The target is an HPt domain-containing protein from Sulfitobacter.

Target sequence: MKRFTYELPGMSEIRTRFIDLLAERRERIASHTVAAWDAKNPADIKTNLAAAQATLHQIAGTAGSLGFGPLGDTARACEIRIIKHLEENDTTSLTCPGDLIVELDDFVAQCRTVSLPN

Starting nanobody, numbered sequentially along the chain: DVQLVESGGGLVQPGGSLRLSCAYSGSTIGIIVVDWYRQAPGKERELVAGIMRLVDADADSTNYADSVKGRFTISRDSAKNTVYLQMNSLKPEDTAVYYCNAAQRRGGKAYDYWGQGTQVTVSS

The two are predicted to dock like this:
């Protein structure tokens, strides 16, 4: 099949690099999610949630401009949820709630879907 | 929606055992995490034990508060839509209302549900 297509120079490479970074970033989010859930003290919960939040921020900041708007919106929502959770909870009583875990795991699954080879 | 019903609480002597059940019903597809919490009078609600199976995981994962590790065991019977908390070697400080929390993945969002609680009293 032959057809003429137009795309800005280098855009395919930029999207490919975003997908490569996304694979590393989703794994970091997944690892921090599990570590936060397994943590026995508030400081480790906070550290791992903050690390997940920072990674979500990186994704949210770039995804929309590369055509991954829904992914970027979900990353932002997860980031905001973590920020709110950390602000609303006393450091002595901070927990890692199951619904936050599910929200983060769902985002990781979305990252896998976007990362599938074409 | 999902409904959670806790059962199995009661009065028991120190050193005794109880098994709590958390039965979930309704639209239960996508329940990923089930946690047991407890709240003693005048204290904040605390996590006791949790069981989860993330979407890519091969098996259930469990965690426990340090104060109950080695004495309590959480398990899941998926056929019965029920999570159990086996509580052995009970101490007076285990006295609390025990609550089940379930977290569900549905339509790209997370929802959680709470039961109404079951009282556990450990007293001589």
């Amino acid at each position: 099949m032959k057809r003429f297509t137009y795309e800005l120079p280098g855009m395919s490479e930029i999207r490919t690099r975003f997908i490569d970074l996304l694979a590393e970033r989703r794994e970091r989010i997944a690892s921090h999610t599990v570590a936060a859930w397994d943590a026995k003290n508030p400081a480790d919960i906070k550290t791992n949630l903050a690390a997940a939040q920072a990674t979500l921020h990186q994704i949210a900041g770039t995804a929309g401009s590369l055509g991954f708007g829904p992914l970027g919106d979900t990353a932002r929502a997860c980031e905001i949820r973590i920020i709110k959770h950390l602000e609303e909870n006393d450091t002595t009583s901070l927990t890692c709630p199951g619904d936050l875990i599910v929200e983060l795991d769902d985002f990781v699954a979305q990252c896998r879907t976007v990362s599938l080879p074409n | 929606d999902v409904q959670l019903v806790e059962s199995g609480g009661g009065l028991v002597q120190p050193g005794g055992s109880l098994r709590l059940s958390c039965a979930y019903s309704g639209s239960t597809i996508g329940i990923i995490v089930v946690d047991w919490y407890r709240q003693a009078p005048g204290k904040e609600r605390e996590l006791v034990a949790g069981i989860m199976r993330l979407v890519d995981a091969d098996a259930d994962s469990t965690n426990y508060a340090d104060s109950v590790k080695g004495r309590f065991t959480i398990s899941r019977d998926s056929a019965k839509n029920t999570v159990y908390l086996q509580m052995n070697s009970l101490k007076p400080e285990d006295t609390a209302v025990y609550y089940c929390n379930a977290a569900q993945r549905r339509g790209g969002k997370a929802y959680d549900y709470w039961g109404q609680g079951t009282q556990v009293t450990v007293s001589s």

Every structure and binding outcome here is a computed prediction, not a measurement.

How would binding shift if the binder took on Gly108 to Ser and Tyr111 to Phe? In CDR3, Gly108 only grazes the target's Asp106, and Tyr111 has no lasting contact. Predicted binding stays about the same, and neither edit is kept. The serine brushes the target's Asp106 and Gln110, while the phenylalanine stays out of contact, so the interface probably gains and loses little.

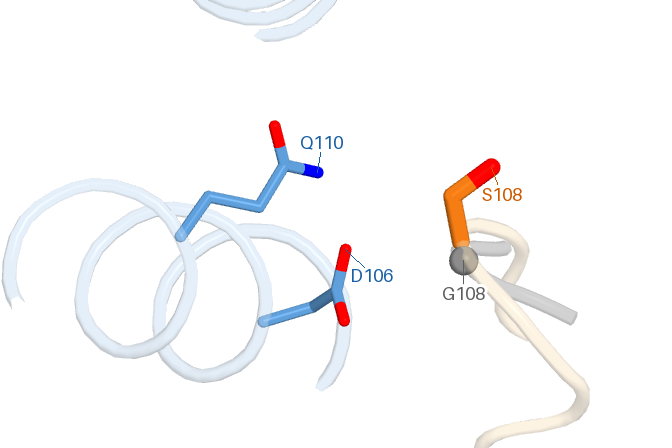
Gly108 to Ser near the target's Asp106 and Gln110, with the old side chain gray, the new one orange and target residues blue. Dashes in these pictures mark polar contacts in a single prediction; the text goes by what most predictions agree on, which may be fewer bonds.

How should a design with Gln104 to Trp and Asp112 to Arg rank against the parent sequence, our best so far? Both sit in CDR3, where Gln104 brushes the target's Val102 and Asp112 lies near the like-charged target Asp99. It ranks far below in predicted binding, with no reliable placement on the target. Reversing the charge looks attractive, but any benefit may be swamped by the bulky tryptophan, and we cannot separate their effects.

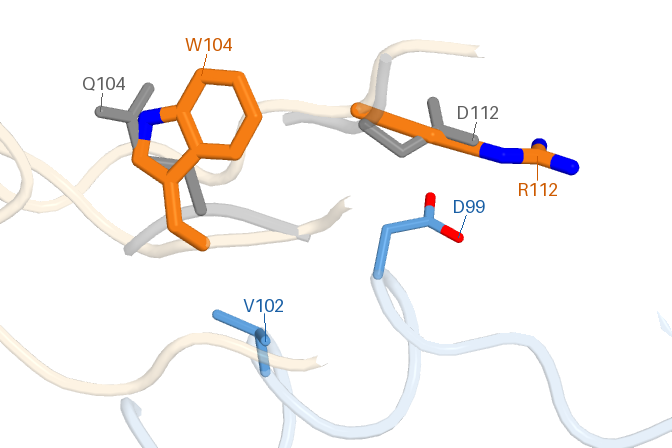
Asp112 to Arg and Gln104 to Trp, overlaid on the parent's pose by the target's Asp99 and Val102.

Is a design with Ala103 to Val and Lys109 to Val, both in CDR3, worse at binding? Ala103 rests against the target's Gly98, and Lys109 makes no steady contact. No, it is predicted to be better, and it becomes the parent sequence. The valines touch only lightly, Val103 at the target's Gly98 and Val102, and Val109 at its Val102. Elsewhere, the binder's Met52 gains the target's Ile101 and Leu54 gains its Ala30 and Val34, while the binder's Ile32 and Val33 lose packing. The benefit may come from resettling onto this hydrophobic surface.

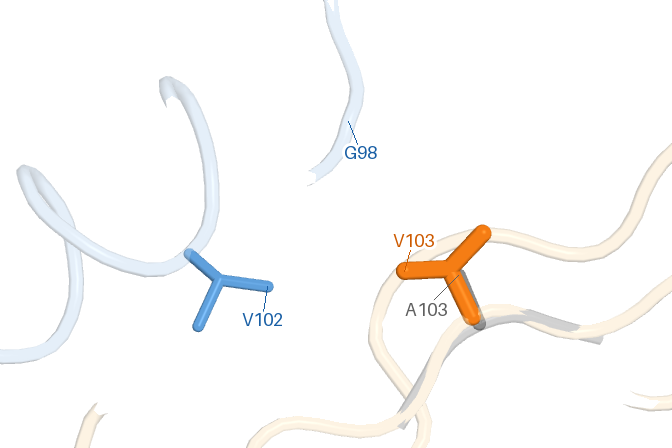
Ala103 to Val by the target's Gly98 and Val102, with the old binder overlaid on the new pose.

What would Val55 to Leu and Arg105 to Asn do to binding? Val55, in CDR2, packs against the target's Asp105 and hydrogen-bonds to it through the backbone. Arg105, in CDR3, lies against the target's Val102 and forms salt bridges with its Asp105 and Asp106. Binding is predicted to strengthen, and both edits carry forward. Leu55 preserves the valine's contacts. The binder's Asn105 keeps the target's Val102 and hydrogen-bonds to its Asp105, and the binder's Gly108 gains a backbone hydrogen bond to the target's Asp106. Perhaps the shorter side chain lets the loop settle closer, outweighing the lost salt bridges.

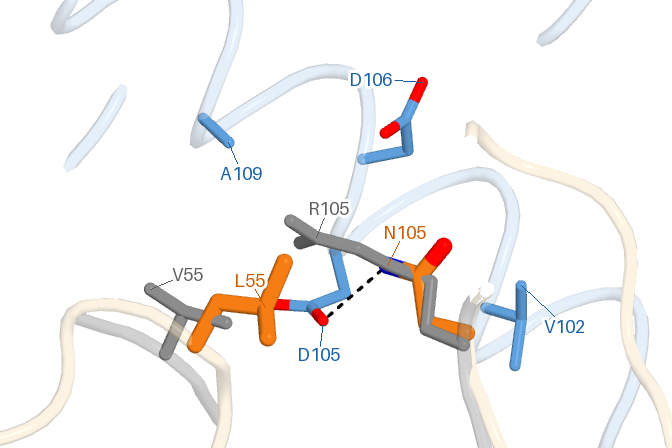
Arg105 to Asn and Val55 to Leu, with the target's Val102, Asp105, Asp106 and Ala109.

Where should Asp56 to Tyr with Gly107 to Lys rank? Asp56, in CDR2, makes a salt bridge with the target's Arg112, and Gly107, in CDR3, skims its Asp106. The prediction puts it far below the parent sequence, and no convincing complex forms. Losing the salt bridge could be responsible, as could losing a glycine that lets the loop turn.

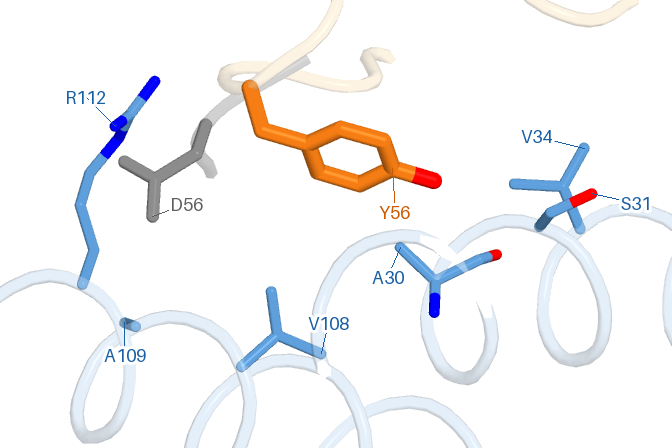
Asp56 to Tyr, overlaid on the parent's pose near the target's Val34, Ala109 and Arg112.

Do Ile32 to Glu and Asp35 to Met, both in CDR1, make a poorer binder? In the current parent, Ile32 packs against the target's Val102 and Asp105, and Asp35 just reaches its Trp37. Yes, predicted binding is worse, so both are dropped. Glu32 keeps the target's Val102 but brings a negative charge close to its Asp105. Met35 now lies against the target's Trp37 and the binder's Val103 packs more closely, but Leu54 loses the target's Ala30, Thr33 and Val34. Repulsion and lost packing plausibly outweigh the gains.

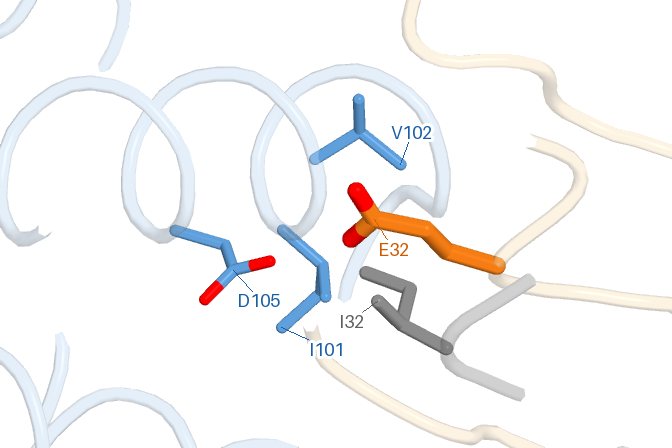
Ile32 to Glu beside the target's Ile101, Val102 and Asp105.

How would binding respond to Gly50 to Asn and Gln104 to Leu? Gly50, in CDR2, has a glancing contact with the target's Trp37, as Gln104 has with its Val102. It would likely weaken greatly, and the model finds no dependable binding position. Such light contacts do not explain this, though the asparagine may lack room, or CDR3 may need the glutamine for its shape.

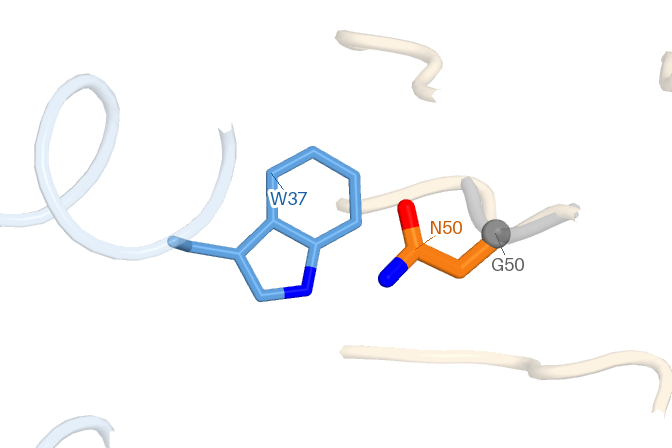
Gly50 to Asn, overlaid on the parent's pose next to the target's Trp37.

How should we rank Ile51 to Met with Asn105 to Leu? The binder's Ile51, in CDR2, hardly meets the target's Trp37, while its Asn105 packs against the target's Val102 and hydrogen-bonds to the target's Asp105. Its predicted binding falls far below the parent's, with the pose left uncertain. Leucine cannot offer the aspartate a side-chain hydrogen bond, as arginine and asparagine both can, but the methionine may share the blame.

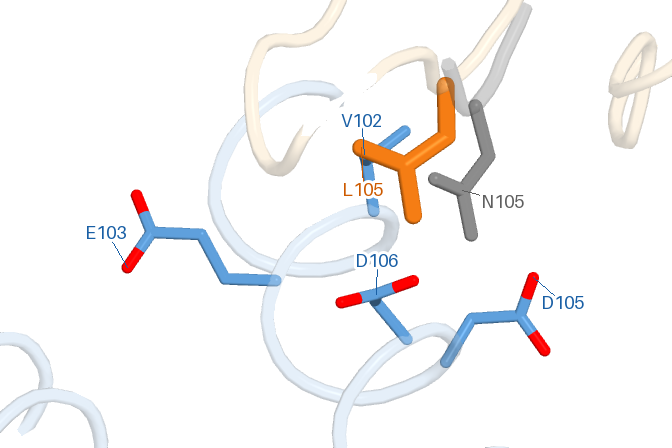
Asn105 to Leu, overlaid on the parent's pose by the target's Val102, Asp105 and Asp106.

Is binding worse with Met52 to Leu and Asp56 to Tyr? In CDR2, Met52 covers the target's Val34, Trp37 and Ile101, and Asp56 pairs with its Arg112. No, the prediction improves, and this becomes the parent sequence. Leu52 keeps the target's Val34 and Trp37 but gives up Ile101, and the binder's Leu54 loses the target's Thr33. Tyr56 packs against the target's Ala109 and Arg112, so a broad ring apparently can replace the salt bridge. This also shifts suspicion for the earlier Tyr56 design toward Gly107 to Lys.

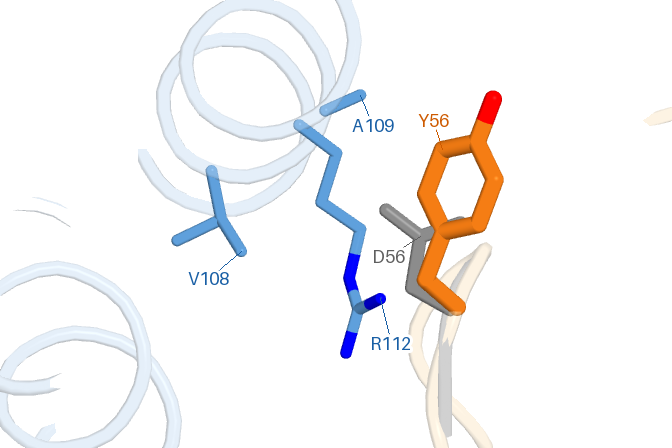
Asp56 to Tyr beside the target's Val108, Ala109 and Arg112.

What happens to binding with Gln104 to Leu and Ala110 to Asp? Gln104 still brushes the target's Val102, and Ala110, in CDR3, sits against its Asp99 and Val102. We expect much weaker binding, and no trustworthy pose emerges. The new aspartate would put like charges together, although every design replacing Gln104 has also fared badly.

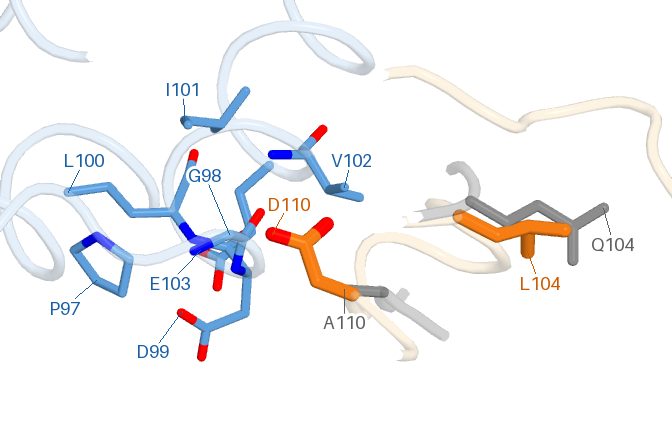
Ala110 to Asp and Gln104 to Leu, overlaid on the parent's pose along the target's Pro97 to Glu103.

Where does a design with Leu54 to Pro and Ala110 to Met stand? Leu54, in CDR2, spans the target's Ala30, Val34 and Asp105, and Ala110 lies against its Asp99 and Val102. It stands far below the parent in predicted binding and cannot be placed with confidence. Proline would shorten the side chain's reach and constrain the loop, while methionine may be too long for the alanine's space.

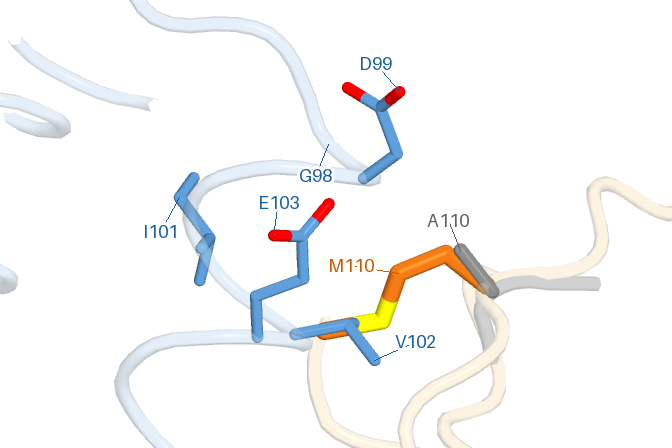
Ala110 to Met, overlaid on the parent's pose near the target's Asp99, Val102 and Glu103.

Do Ile32 to Leu and Gly108 to Glu leave the binder worse off? Ile32 lies against the target's Val102 and Asp105, and the backbone of Gly108 hydrogen-bonds to its Asp106. Yes, far worse by prediction, with no settled pose. Serine was tolerated at binder position 108 in the starting design, but glutamate is larger and would bring negative charge toward an aspartate. The different branching of leucine could matter too.

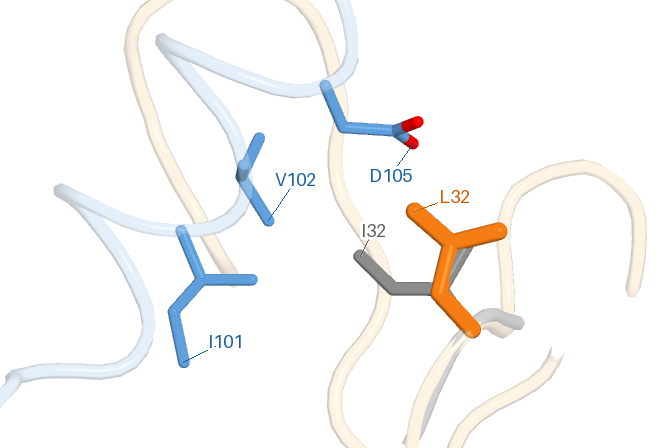
Ile32 to Leu, overlaid on the parent's pose by the target's Ile101, Val102 and Asp105.

How would Leu52 to Phe and Asn105 to Leu shift binding? Leu52 nestles against the target's Val34 and Trp37, and the binder's Asn105 contacts the target's Val102 and Asp105. Binding would probably weaken sharply, and the modelled complex is unreliable. The asparagine's hydrogen bond is again forfeited, and a rigid ring may not fit where methionine and leucine do.

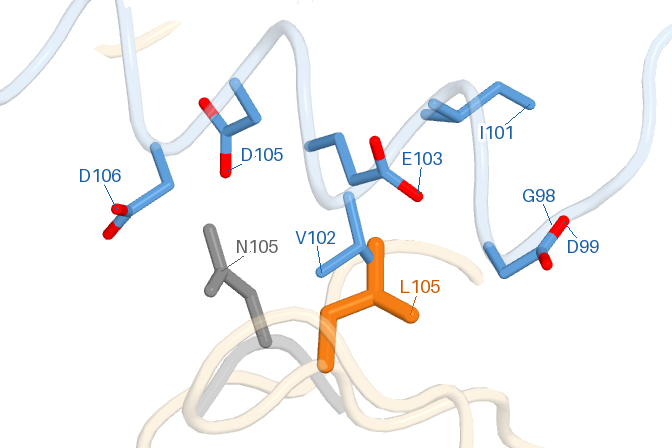
Asn105 to Leu, overlaid on the parent's pose among the target's Val102, Asp105 and Asp106.

How does Leu52 to Val with Gly107 to Tyr compare with the parent sequence? Leu52 meets the target's Val34 and Trp37, while Gly107 only skims its Asp106. It ranks far lower in predicted binding, without a credible pose. Valine may be too short to reach its partners, and tyrosine may deny CDR3 a turn that glycine allows.

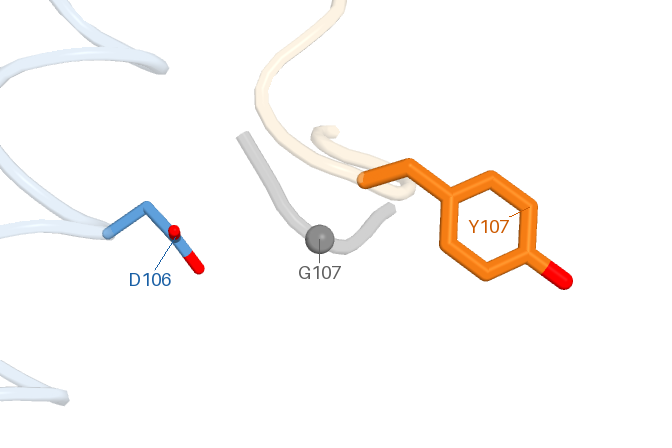
Gly107 to Tyr, overlaid on the parent's pose near the target's Asp106.

Is a design carrying Ile32 to Arg and Gly107 to Val the weaker binder? Ile32 rests on the target's Val102 and Asp105, and Gly107 lies at the edge of its Asp106. Yes, it is predicted to be much weaker, and its position is unresolved. Arginine could complement the aspartate but may pack poorly against the valine. Charged, aromatic and aliphatic replacements of Gly107 have now all accompanied large losses, suggesting that its backbone freedom matters.

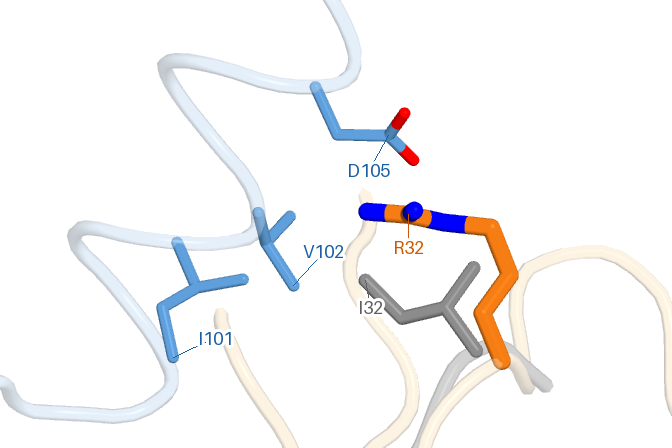
Ile32 to Arg, overlaid on the parent's pose beside the target's Ile101, Val102 and Asp105.

Which way would Ile51 to Val and Leu54 to Lys move binding? Ile51 grazes the target's Trp37, and Leu54 packs against its Ala30, Val34 and Asp105. Binding would likely drop a long way, and no pose is convincing. Lysine might pair with the aspartate, but it probably puts charge on a surface better served by a hydrophobic side chain. The valine's share is unknown.

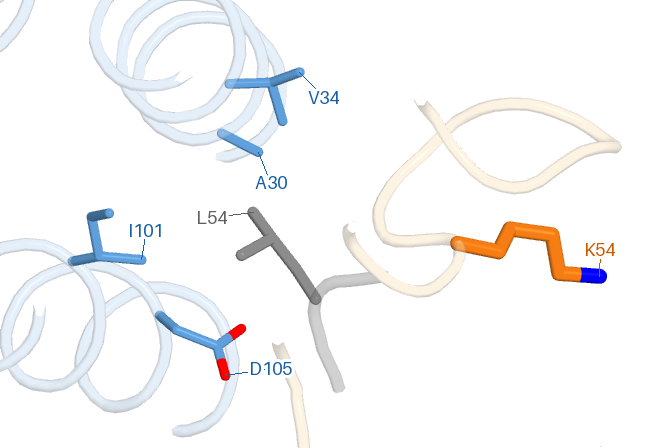
Leu54 to Lys, overlaid on the parent's pose near the target's Ala30, Val34, Ile101 and Asp105.

How should Ile51 to Leu with Ala110 to Trp be ranked? Ile51 scarcely contacts the target's Trp37, and Ala110 fits against its Asp99 and Val102. The design falls far below the parent in predicted binding, with no dependable placement. Tryptophan probably crowds a site suited to alanine. Yet every design altering Ile51 has also suffered, so that residue may support the binder's own fold.

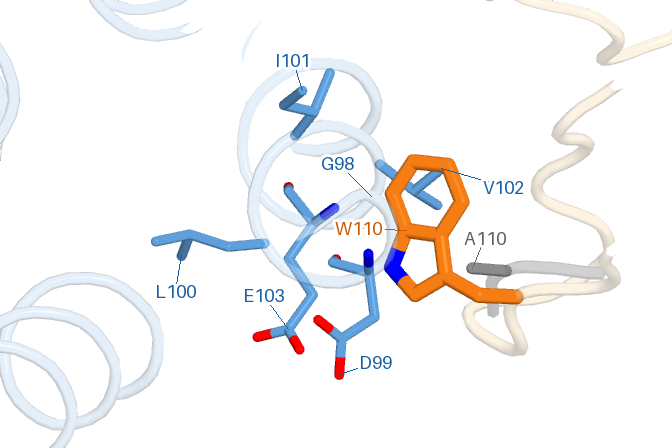
Ala110 to Trp, overlaid on the parent's pose along the target's Gly98 to Glu103.

The best design overall therefore carries Met52 to Leu, Val55 to Leu, Asp56 to Tyr, Ala103 to Val, Arg105 to Asn and Lys109 to Val. It is predicted to bind far better than the starting nanobody, with a confidently modelled interface.

Its sequence is: DVQLVESGGGLVQPGGSLRLSCAYSGSTIGIIVVDWYRQAPGKERELVAGILRLLYADADSTNYADSVKGRFTISRDSAKNTVYLQMNSLKPEDTAVYYCNAVQNRGGVAYDYWGQGTQVTVSS

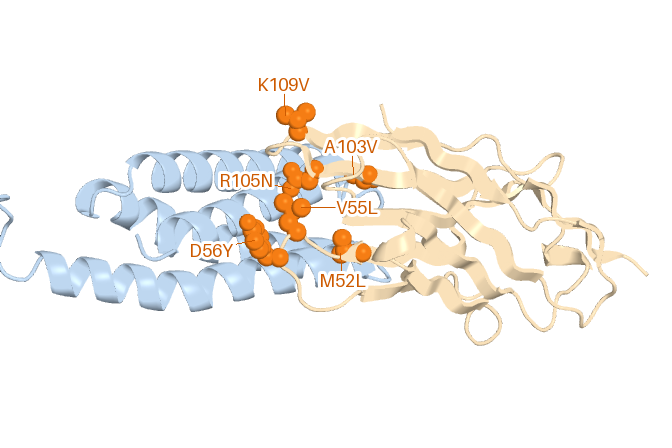
The whole final complex, with the target pale blue, the binder pale orange and side chains that differ from the start as orange spheres.

So what does this target want from a binder? The predictions favor medium-sized hydrophobic side chains against its helices: the binder's Leu52 on the target's Val34 and Trp37, Leu54 on its Ala30 and Val34, and Ile32 on its Val102. They favor an aromatic Tyr56 across the target's Ala109 and Arg112, and a small Ala110 against its Asp99 and Val102. The target's Asp105 and Asp106 are served by neutral hydrogen bonds, from the binder's Asn105 and the backbones of Leu55 and Gly108. In the framework, Asn63 packs against the target's Trp37, and Tyr64 makes a backbone hydrogen bond to its Lys40.

The predictions disfavor acidic residues at binder positions 32, 108 and 110, bulk at 110, proline or lysine at 54, phenylalanine or valine at 52, and leucine at 105. They also favor leaving the binder's Ile51, Gln104 and Gly107 alone, however little these touch the target. Because every edit came with a partner, each preference is an inference rather than an isolated effect.